Mutations in an antibody Fv directed at a bacterial DUF4160 domain-containing protein

The surface covered by the starting Fv comprised the N-terminus of the DUF4160 domain-containing protein, several strands bearing basic side chains, and a short helical turn flanked by loops. All structures were predicted, and every binding outcome was computed from them rather than measured.

Target sequence: MPTVKNISSPYRFFFYSFDCNEPMHVHVQRERMACKFWLEPIALSKNHGFTSKELNTIREIIYNNRNKIVEAWHEHCGEASRSEN

Starting Fv: VH: DVQLQESGPSLVKPSQTLSLTCSVTGDSITFPDWSWIRKFPGNRLEYMGYVDDDGRTAYNPSLKSRISITRDTSKNQYYLDLNSVTTEDTATYYCANGFMDYWGQGTLVTVSA VL: DIVLTQSPATLSVTPGNSVSLSCRASQSVGDDFHWYQQKSHESPRLLIKYASELASGIPSRFRGRGRGTRFRLSINSVETEDFGMYFCQQSNSMPFTFGGGTKLEIK

Predicted starting complex, target first:
């Protein structure tokens, strides 16, 4: 469950070890709250405990950091170095 | 508050299947993931595996194909099955949430003839 | 598997003094790293999450530091309820692994 680096927020952005067979997405956590967002397009998949206001904030953070998150996804899943050639 | 409680037999014979239940109150097991951990005599902790929100599992490779983690969302319970046990599987078994801030009290399972 | 090596195996301390525990990972785990306390006959208790975040309800005398492969847990002014086992854990890569523990005991 590697954490995505260099996102300045109170939320933790991360991936599960076996998520690589799904379309690109990111998991988000704060305290006992968690959600899942697809990255293409950016859309909520699942929510546990976040309010609608918090989800809108998280969506904006994902939008503003999409390139970092997508790069981290490919590093985690091993495809970025092959697909970039 | 979230509470987890392990239940199942405390004594299992070699070659049998160890089966445990984790009952969860105060949160739904449909999201996020839910874990099993064991502690051997001598204070060694081993992470066994988890079941995620889609019912998919990830297992410690040391347990190979002997482990199965399943869930019943209607009962808010998830389960551990460990096949073909030996005396080396004697341990205290814990269930825990995916954030590992809530643990069950633990249940000692002894594998003995 | 990522091996976590805790040192020392045992720390003897007089209440009121401060201590520091070490954990080293065989490869980088970023900040996907946690500390637990376990007292006799109790379940593990999360102390520090993500290297430096104090878990809910944990006294501020506990402090976590580190990133990558080297991590430390500090306890300022040890209290009698702090004696017990301390484990480090990484959550970067499956299988998640624990350190072998440090026993904190009264001197």
């Amino acid at each position: 469950m590697p954490t995505v680096k260099n996102i300045s927020s109170p939320y933790r952005f991360f991936f599960y070890s076996f998520d690589c067979n799904e379309p690109m997405h990111v998991h988000v956590q704060r305290e006992r709250m968690a959600c899942k967002f697809w990255l293409e397009p950016i859309a909520l998949s699942k929510n546990h405990g976040f309010t609608s206001k918090e989800l809108n904030t998280i969506r904006e953070i994902i939008y503003n950091n999409r390139n970092k998150i997508v790069e981290a996804w490919h590093e985690h899943c091993g495809e970025a170095s092959r697909s970039e050639n | 508050d979230v509470q987890l409680q392990e239940s199942g037999p405390s004594l299992v014979k070699p070659s049998q299947t160890l089966s445990l239940t984790c009952s969860v109150t105060g949160d739904s097991i449909t999201f996020p993931d839910w874990s099993w951990i064991r502690k051997f005599p001598g204070n060694r902790l081993e992470y066994m595996g988890y079941v995620d929100d889609d019912g998919r599992t990830a297992y410690n490779p040391s347990l190979k194909s002997r482990i199965s983690i399943t869930r019943d969302t209607s009962k808010n319970q998830y389960y551990l099955d460990l096949n073909s046990v030996t005396t080396e599987d004697t341990a205290t078994y814990y269930c825990a949430n995916g954030f590992m801030d809530y643990w069950g009290q633990g249940t000692l399972v002894t594998v003995s003839a | 598997d990522i091996v976590l090596t805790q040192s020392p195996a045992t720390l003897s301390v007089t209440p009121g003094n401060s201590v520091s525990l070490s954990c080293r990972a065989s490869q980088s785990v970023g900040d996907d790293f946690h500390w637990y306390q376990q007292k006799s006959h109790e379940s593990p208790r999360l102390l520090i999450k993500y290297a430096s975040e104090l878990a809910s309800g944990i006294p501020s005398r506990f402090r976590g530091r580190g990133r990558g492969t080297r991590f430390r847990l500090s306890i300022n002014s040890v209290e009698t309820e702090d004696f017990g086992m301390y484990f480090c854990q990484q959550s970067n890569s499956m299988p998640f692994t624990f350190g072998g523990g440090t026993k904190l005991e009264i001197k």

HC and LC mark residues of the Fv heavy and light chains, numbered sequentially along each chain rather than by an antibody convention. Each design was made from, and compared with, the best design up to that point (the template).

Design 1. HC R56K/HC A58Y/LC N92Q was predicted to bind more loosely than the template. In the template, HC Arg56 formed salt bridges with target Asp19 and Glu22, HC Ala58 lay against target Phe18, and LC Asn92 made a backbone hydrogen bond with target Met1. The variant could not be placed reliably, so no individual mutation could be blamed.

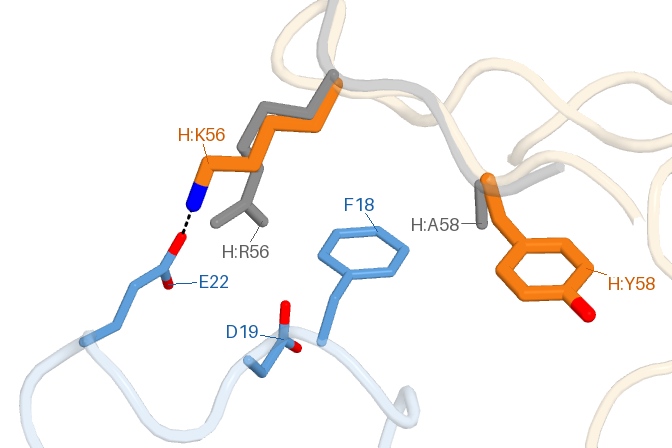
HC R56K and HC A58Y near target Phe18, Asp19 and Glu22, with old side chains in gray, new ones in orange and target residues in blue. The close-ups each come from a single predicted structure, whose polar contacts are dashed; the text goes by what most predictions agree on, which may be fewer bonds.

Design 2. Between HC D54N/LC N92W and the template, the predicted advantage went to the template. HC Asp54, in CDR-H2, had paired with target Lys46, although it also lay near the like-charged target Glu22. Asparagine removed that charge, and tryptophan added bulk beside the target N-terminus. Either might have mattered, but the modelled complex was too uncertain to tell.

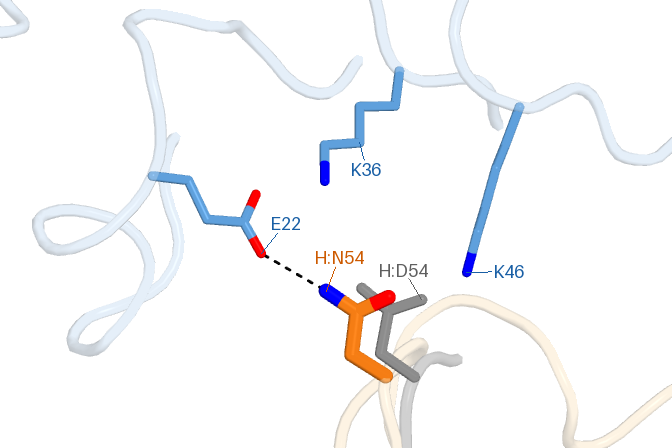
HC D54N near target Glu22, Lys36 and Lys46.

Design 3. For HC R56K/LC Y50M/LC S93T, predicted binding was essentially unchanged. HC Lys56 kept the salt bridge to target Glu22 but not to Asp19, while HC Asp54 gained one to target Lys36. LC Met50 lay against target Thr3 and Arg12, giving up the tyrosine's hydrogen bond to target Gln29. LC Thr93, like serine, only grazed target Met1. Gains and losses apparently balanced.

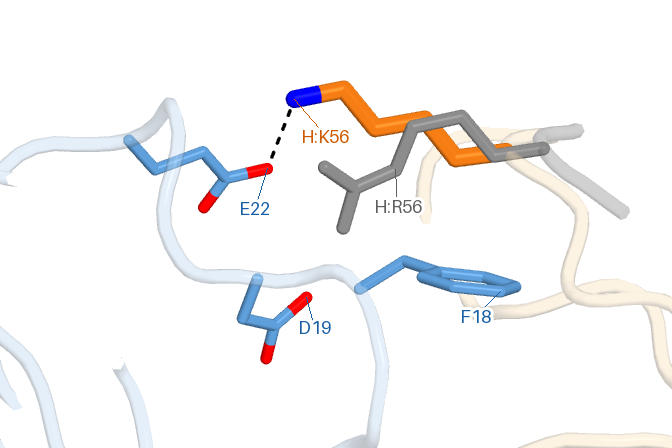
HC R56K near target Phe18, Asp19 and Glu22.

Design 4. When introduced into the template, HC R56K/LC N92R had no clear effect on predicted binding. HC Lys56 again paired with target Glu22 alone. LC Arg92 preserved the backbone hydrogen bond to target Met1 and reached Pro2, but brought positive charge near target Lys5, possibly offsetting the added packing.

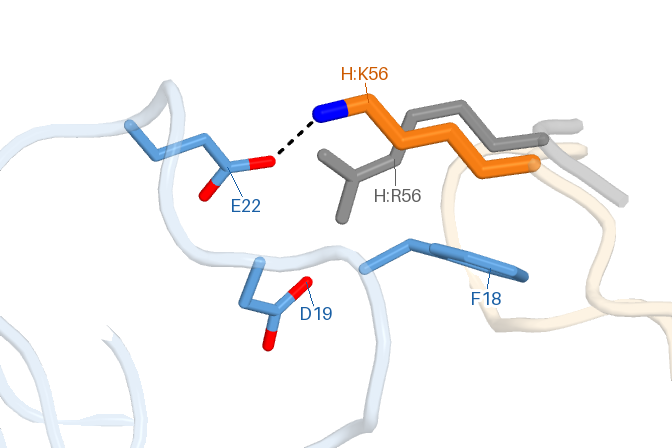
HC R56K beside target Phe18, Asp19 and Glu22.

Design 5. HC S28Y/HC F31L/HC D53L behaved in the model as a compromised binder. HC Ser28 had been peripheral, but HC Phe31 had covered target Ala34, Cys35 and Lys46 through His48, and HC Asp53 had paired with target Lys46. The leucines offered neither a broad ring nor a charge, a plausible cost, although no dependable binding mode emerged to confirm it.

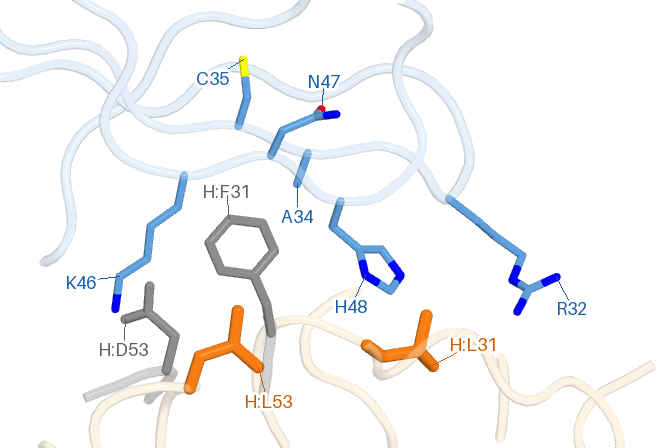
HC F31L and HC D53L, with the variant superimposed on the template pose, near target Ala34, Cys35, Lys46 and His48.

Design 6. Under HC D33Y/HC D54E, computed binding was preserved. HC Tyr33 kept the contact with target Tyr16 and extended to Met1. HC Glu54 exchanged target Lys46 for Lys36 as its salt-bridge partner, suggesting that either lysine could serve an acid here. Hydrogen bonds to target His48 and Gln29 were lost elsewhere.

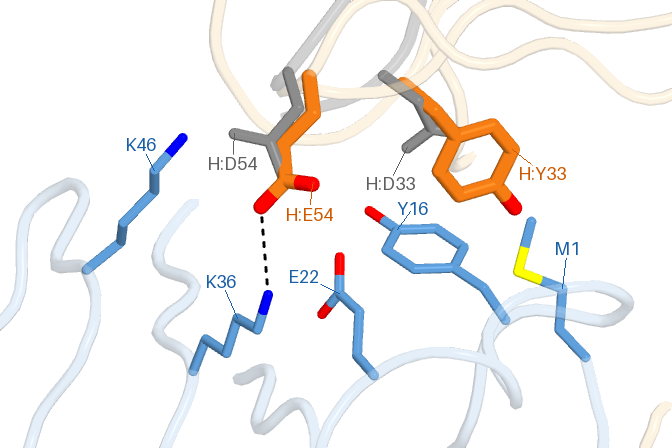
HC D33Y and HC D54E near target Met1, Tyr16, Glu22, Lys36 and Lys46.

Design 7. LC N92V was indistinguishable from the template in predicted binding. The valine, in CDR-L3, rested on target Pro2, but the backbone hydrogen bond to target Met1 disappeared. Nonpolar contact may have compensated, and the asparagine itself appeared dispensable.

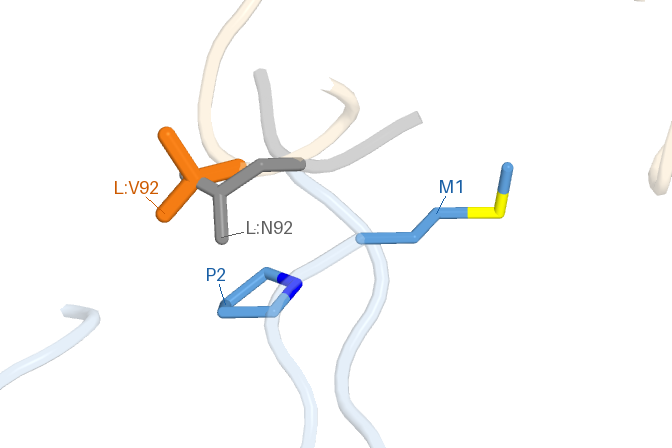
LC N92V near target Met1 and Pro2.

Design 8. Between LC M94D and the template, the predicted advantage went to the variant. The CDR-L3 methionine had scarcely reached target Ser17, in the helical turn, whereas aspartate hydrogen-bonded to it. A short acceptor evidently suited this polar site better than a flexible hydrophobic chain. HC Tyr50 also gained contact with target Met1, though HC Phe31 lost contact with target Lys46 and its hydrogen bond to His48. This design became the template.

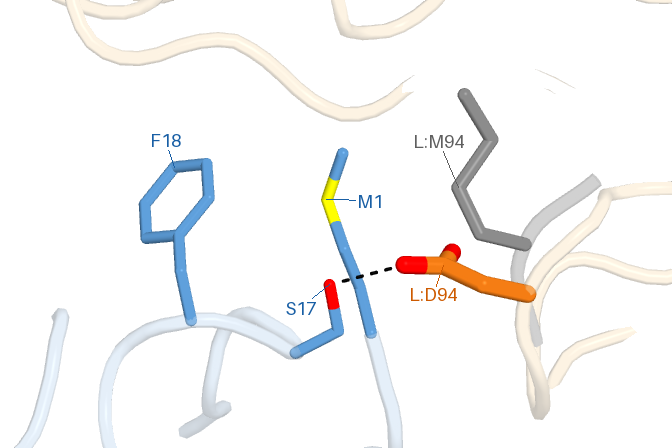
LC M94D near target Met1, Ser17 and Phe18.

Design 9. For HC D101N/LC D32Y, predicted binding was greatly weakened. HC Asp101 had made only marginal contact with target Arg32. LC Asp32, however, had fitted against target Pro2 and Thr3, hydrogen-bonding to both the backbone and side chain of Thr3. A bulky tyrosine was unlikely to reproduce this arrangement, making it the stronger suspect, but the mutations were not separated and the variant's position was unresolved.

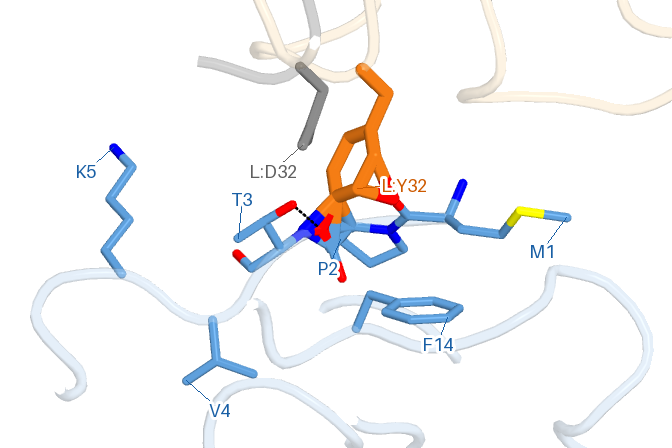
LC D32Y near target Met1, Pro2, Thr3 and Lys5.

Design 10. When introduced into the template, HC D54W/LC G30W impaired predicted binding. HC Trp54 lay against target Lys46 in place of the salt bridge, and LC Trp30 against target Lys5, which glycine had hardly touched. LC Asp31 gained a salt bridge to target Lys5, but HC Tyr50 and LC Asn92 lost their contacts with target Met1. Aromatic packing on lysines seemingly did not repay these losses.

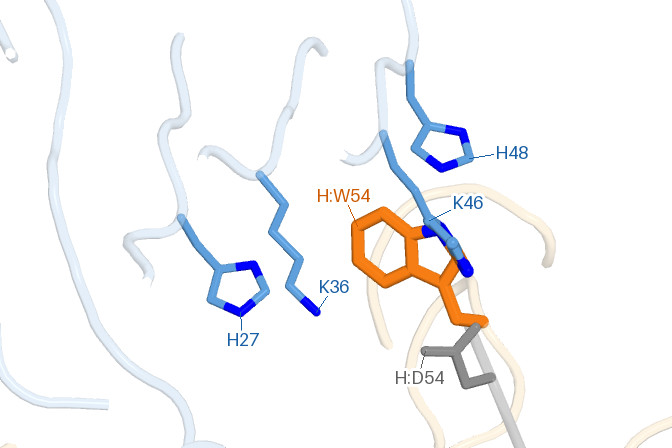
HC D54W near target Lys36, Lys46 and His48.

Design 11. HC D27Q/HC D33V/LC N92F was modelled as equivalent to the template. HC position 27 was peripheral with either residue. HC Val33 still lay against target Tyr16, without the hydrogen bond that aspartate made in this template. LC Phe92 kept the backbone bond to target Met1 and added contact with Pro2, perhaps offsetting losses that included the salt bridge from HC Asp53 to target Lys46.

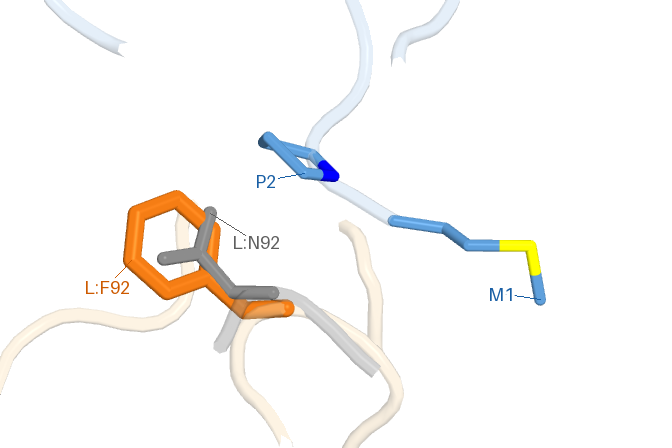
LC N92F near target Met1 and Pro2.

Design 12. Under HC Y50N, computed binding was impaired. The CDR-H2 tyrosine had spanned target Met1, Tyr16 and Phe18, whereas asparagine only brushed Phe18. The backbone bond from LC Asn92 to target Met1 was also lost. As the sole mutation, it implied that this hydrophobic patch favored a large ring over a short polar side chain.

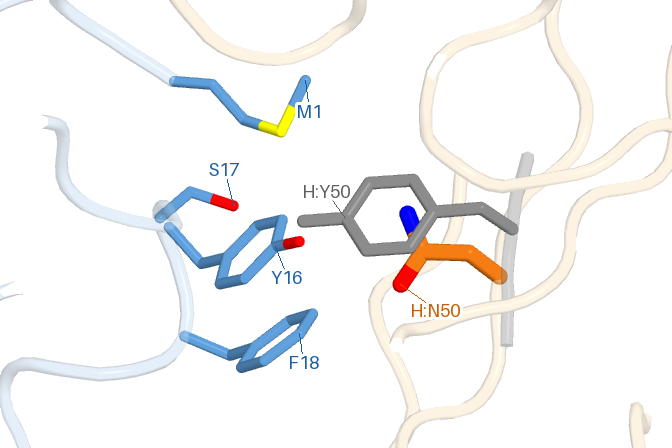
HC Y50N near target Met1, Tyr16, Ser17 and Phe18.

Design 13. HC D53T/HC Y102W/LC Y50D was predicted to bind far more loosely than the template. Each mutation replaced a contacting residue: HC Asp53 had paired with target Lys46, HC Tyr102 had packed against and hydrogen-bonded to target Arg32, and LC Tyr50 had rested on target Arg12. An acid might have been expected to suit Arg12, but no credible complex was obtained and the loss could not be apportioned.

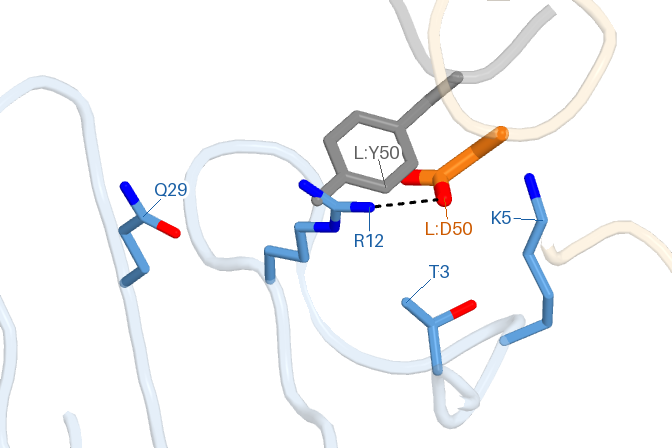
LC Y50D near target Thr3, Lys5, Arg12 and Gln29.

Design 14. Between HC D33V/HC G98V/LC F96M and the template, the predicted advantage lay with the variant. HC Val98, in CDR-H3, packed against target Met1 and Tyr16, where glycine had made no stable contact. HC Val33 kept its packing on target Tyr16 without the hydrogen bond, and LC Met96 replaced phenylalanine against target Met1. HC Phe99 gained contact with that methionine as HC Tyr50 lost it. Better filling of the hydrophobic patch was the likely explanation, though no mutation was tested alone. All three were carried forward.

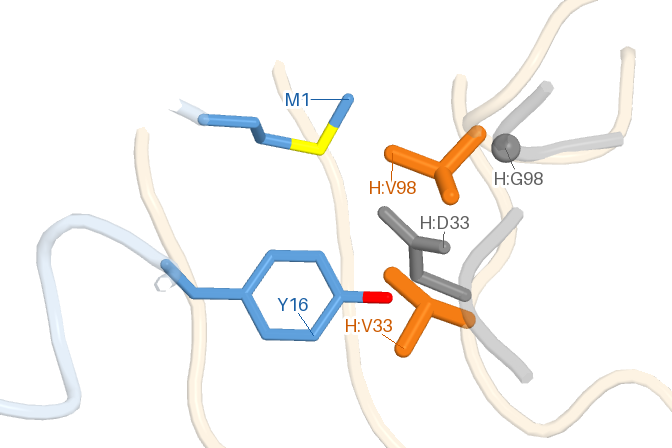
HC D33V and HC G98V near target Met1 and Tyr16.

Design 15. For HC R56K/LC G30N, predicted binding was improved. HC Lys56 reproduced the arginine's contacts, lying on target Phe18 and pairing with Glu22 near the like-charged Lys36. LC Asn30, in CDR-L1, packed against and hydrogen-bonded to target Lys5, which glycine had not steadily engaged. This new contact was the more plausible source of the gain, though it was not isolated. Both mutations were retained.

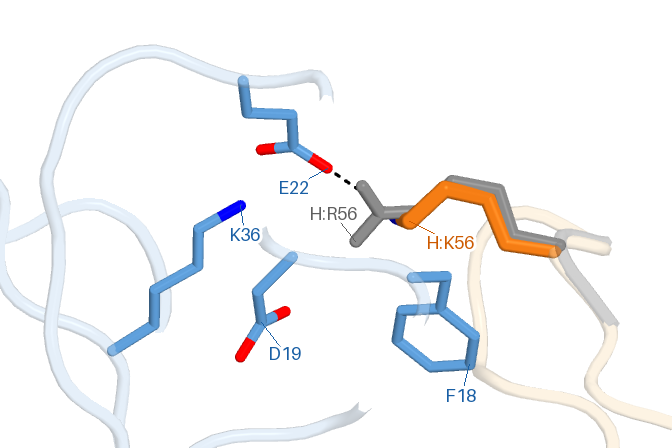
HC R56K near target Phe18, Asp19, Glu22 and Lys36.

Design 15 was the best overall. It carried HC D33V/R56K/G98V and LC G30N/M94D/F96M, had a confidently modelled interface, and was predicted to bind far better than the starting Fv.

Final Fv: VH: DVQLQESGPSLVKPSQTLSLTCSVTGDSITFPVWSWIRKFPGNRLEYMGYVDDDGKTAYNPSLKSRISITRDTSKNQYYLDLNSVTTEDTATYYCANVFMDYWGQGTLVTVSA VL: DIVLTQSPATLSVTPGNSVSLSCRASQSVNDDFHWYQQKSHESPRLLIKYASELASGIPSRFRGRGRGTRFRLSINSVETEDFGMYFCQQSNSDPMTFGGGTKLEIK

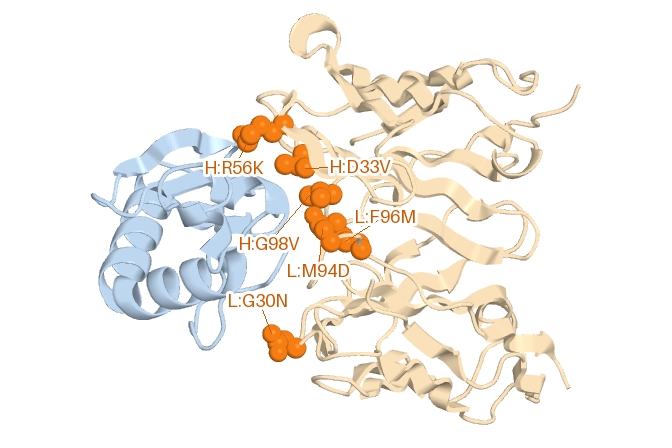
The final complex, with the target in pale blue, the Fv in pale orange and side chains differing from the start as orange spheres.

Taken together, the predictions favored nonpolar coverage of target Met1, Tyr16 and Phe18, supplied by an aromatic ring at HC 50 together with HC Val33, HC Val98, HC Phe99 and LC Met96. Around this patch they favored short hydrogen-bonding side chains: LC Asp94 for target Ser17, LC Asp32 for target Thr3 and probably LC Asn30 for target Lys5. The preferred designs also kept acids at HC 53 and 54 near target Lys46, a base at HC 56 for target Glu22, and tyrosines at HC 102 and LC 50 against target Arg32 and Arg12. LC 92 accepted several side chains without benefit. The clearest change to avoid was replacing HC Tyr50 with a small polar residue. On evidence from combined mutations only, the predictions also disfavored removing the CDR-H2 acids or placing a bulky ring at LC 32.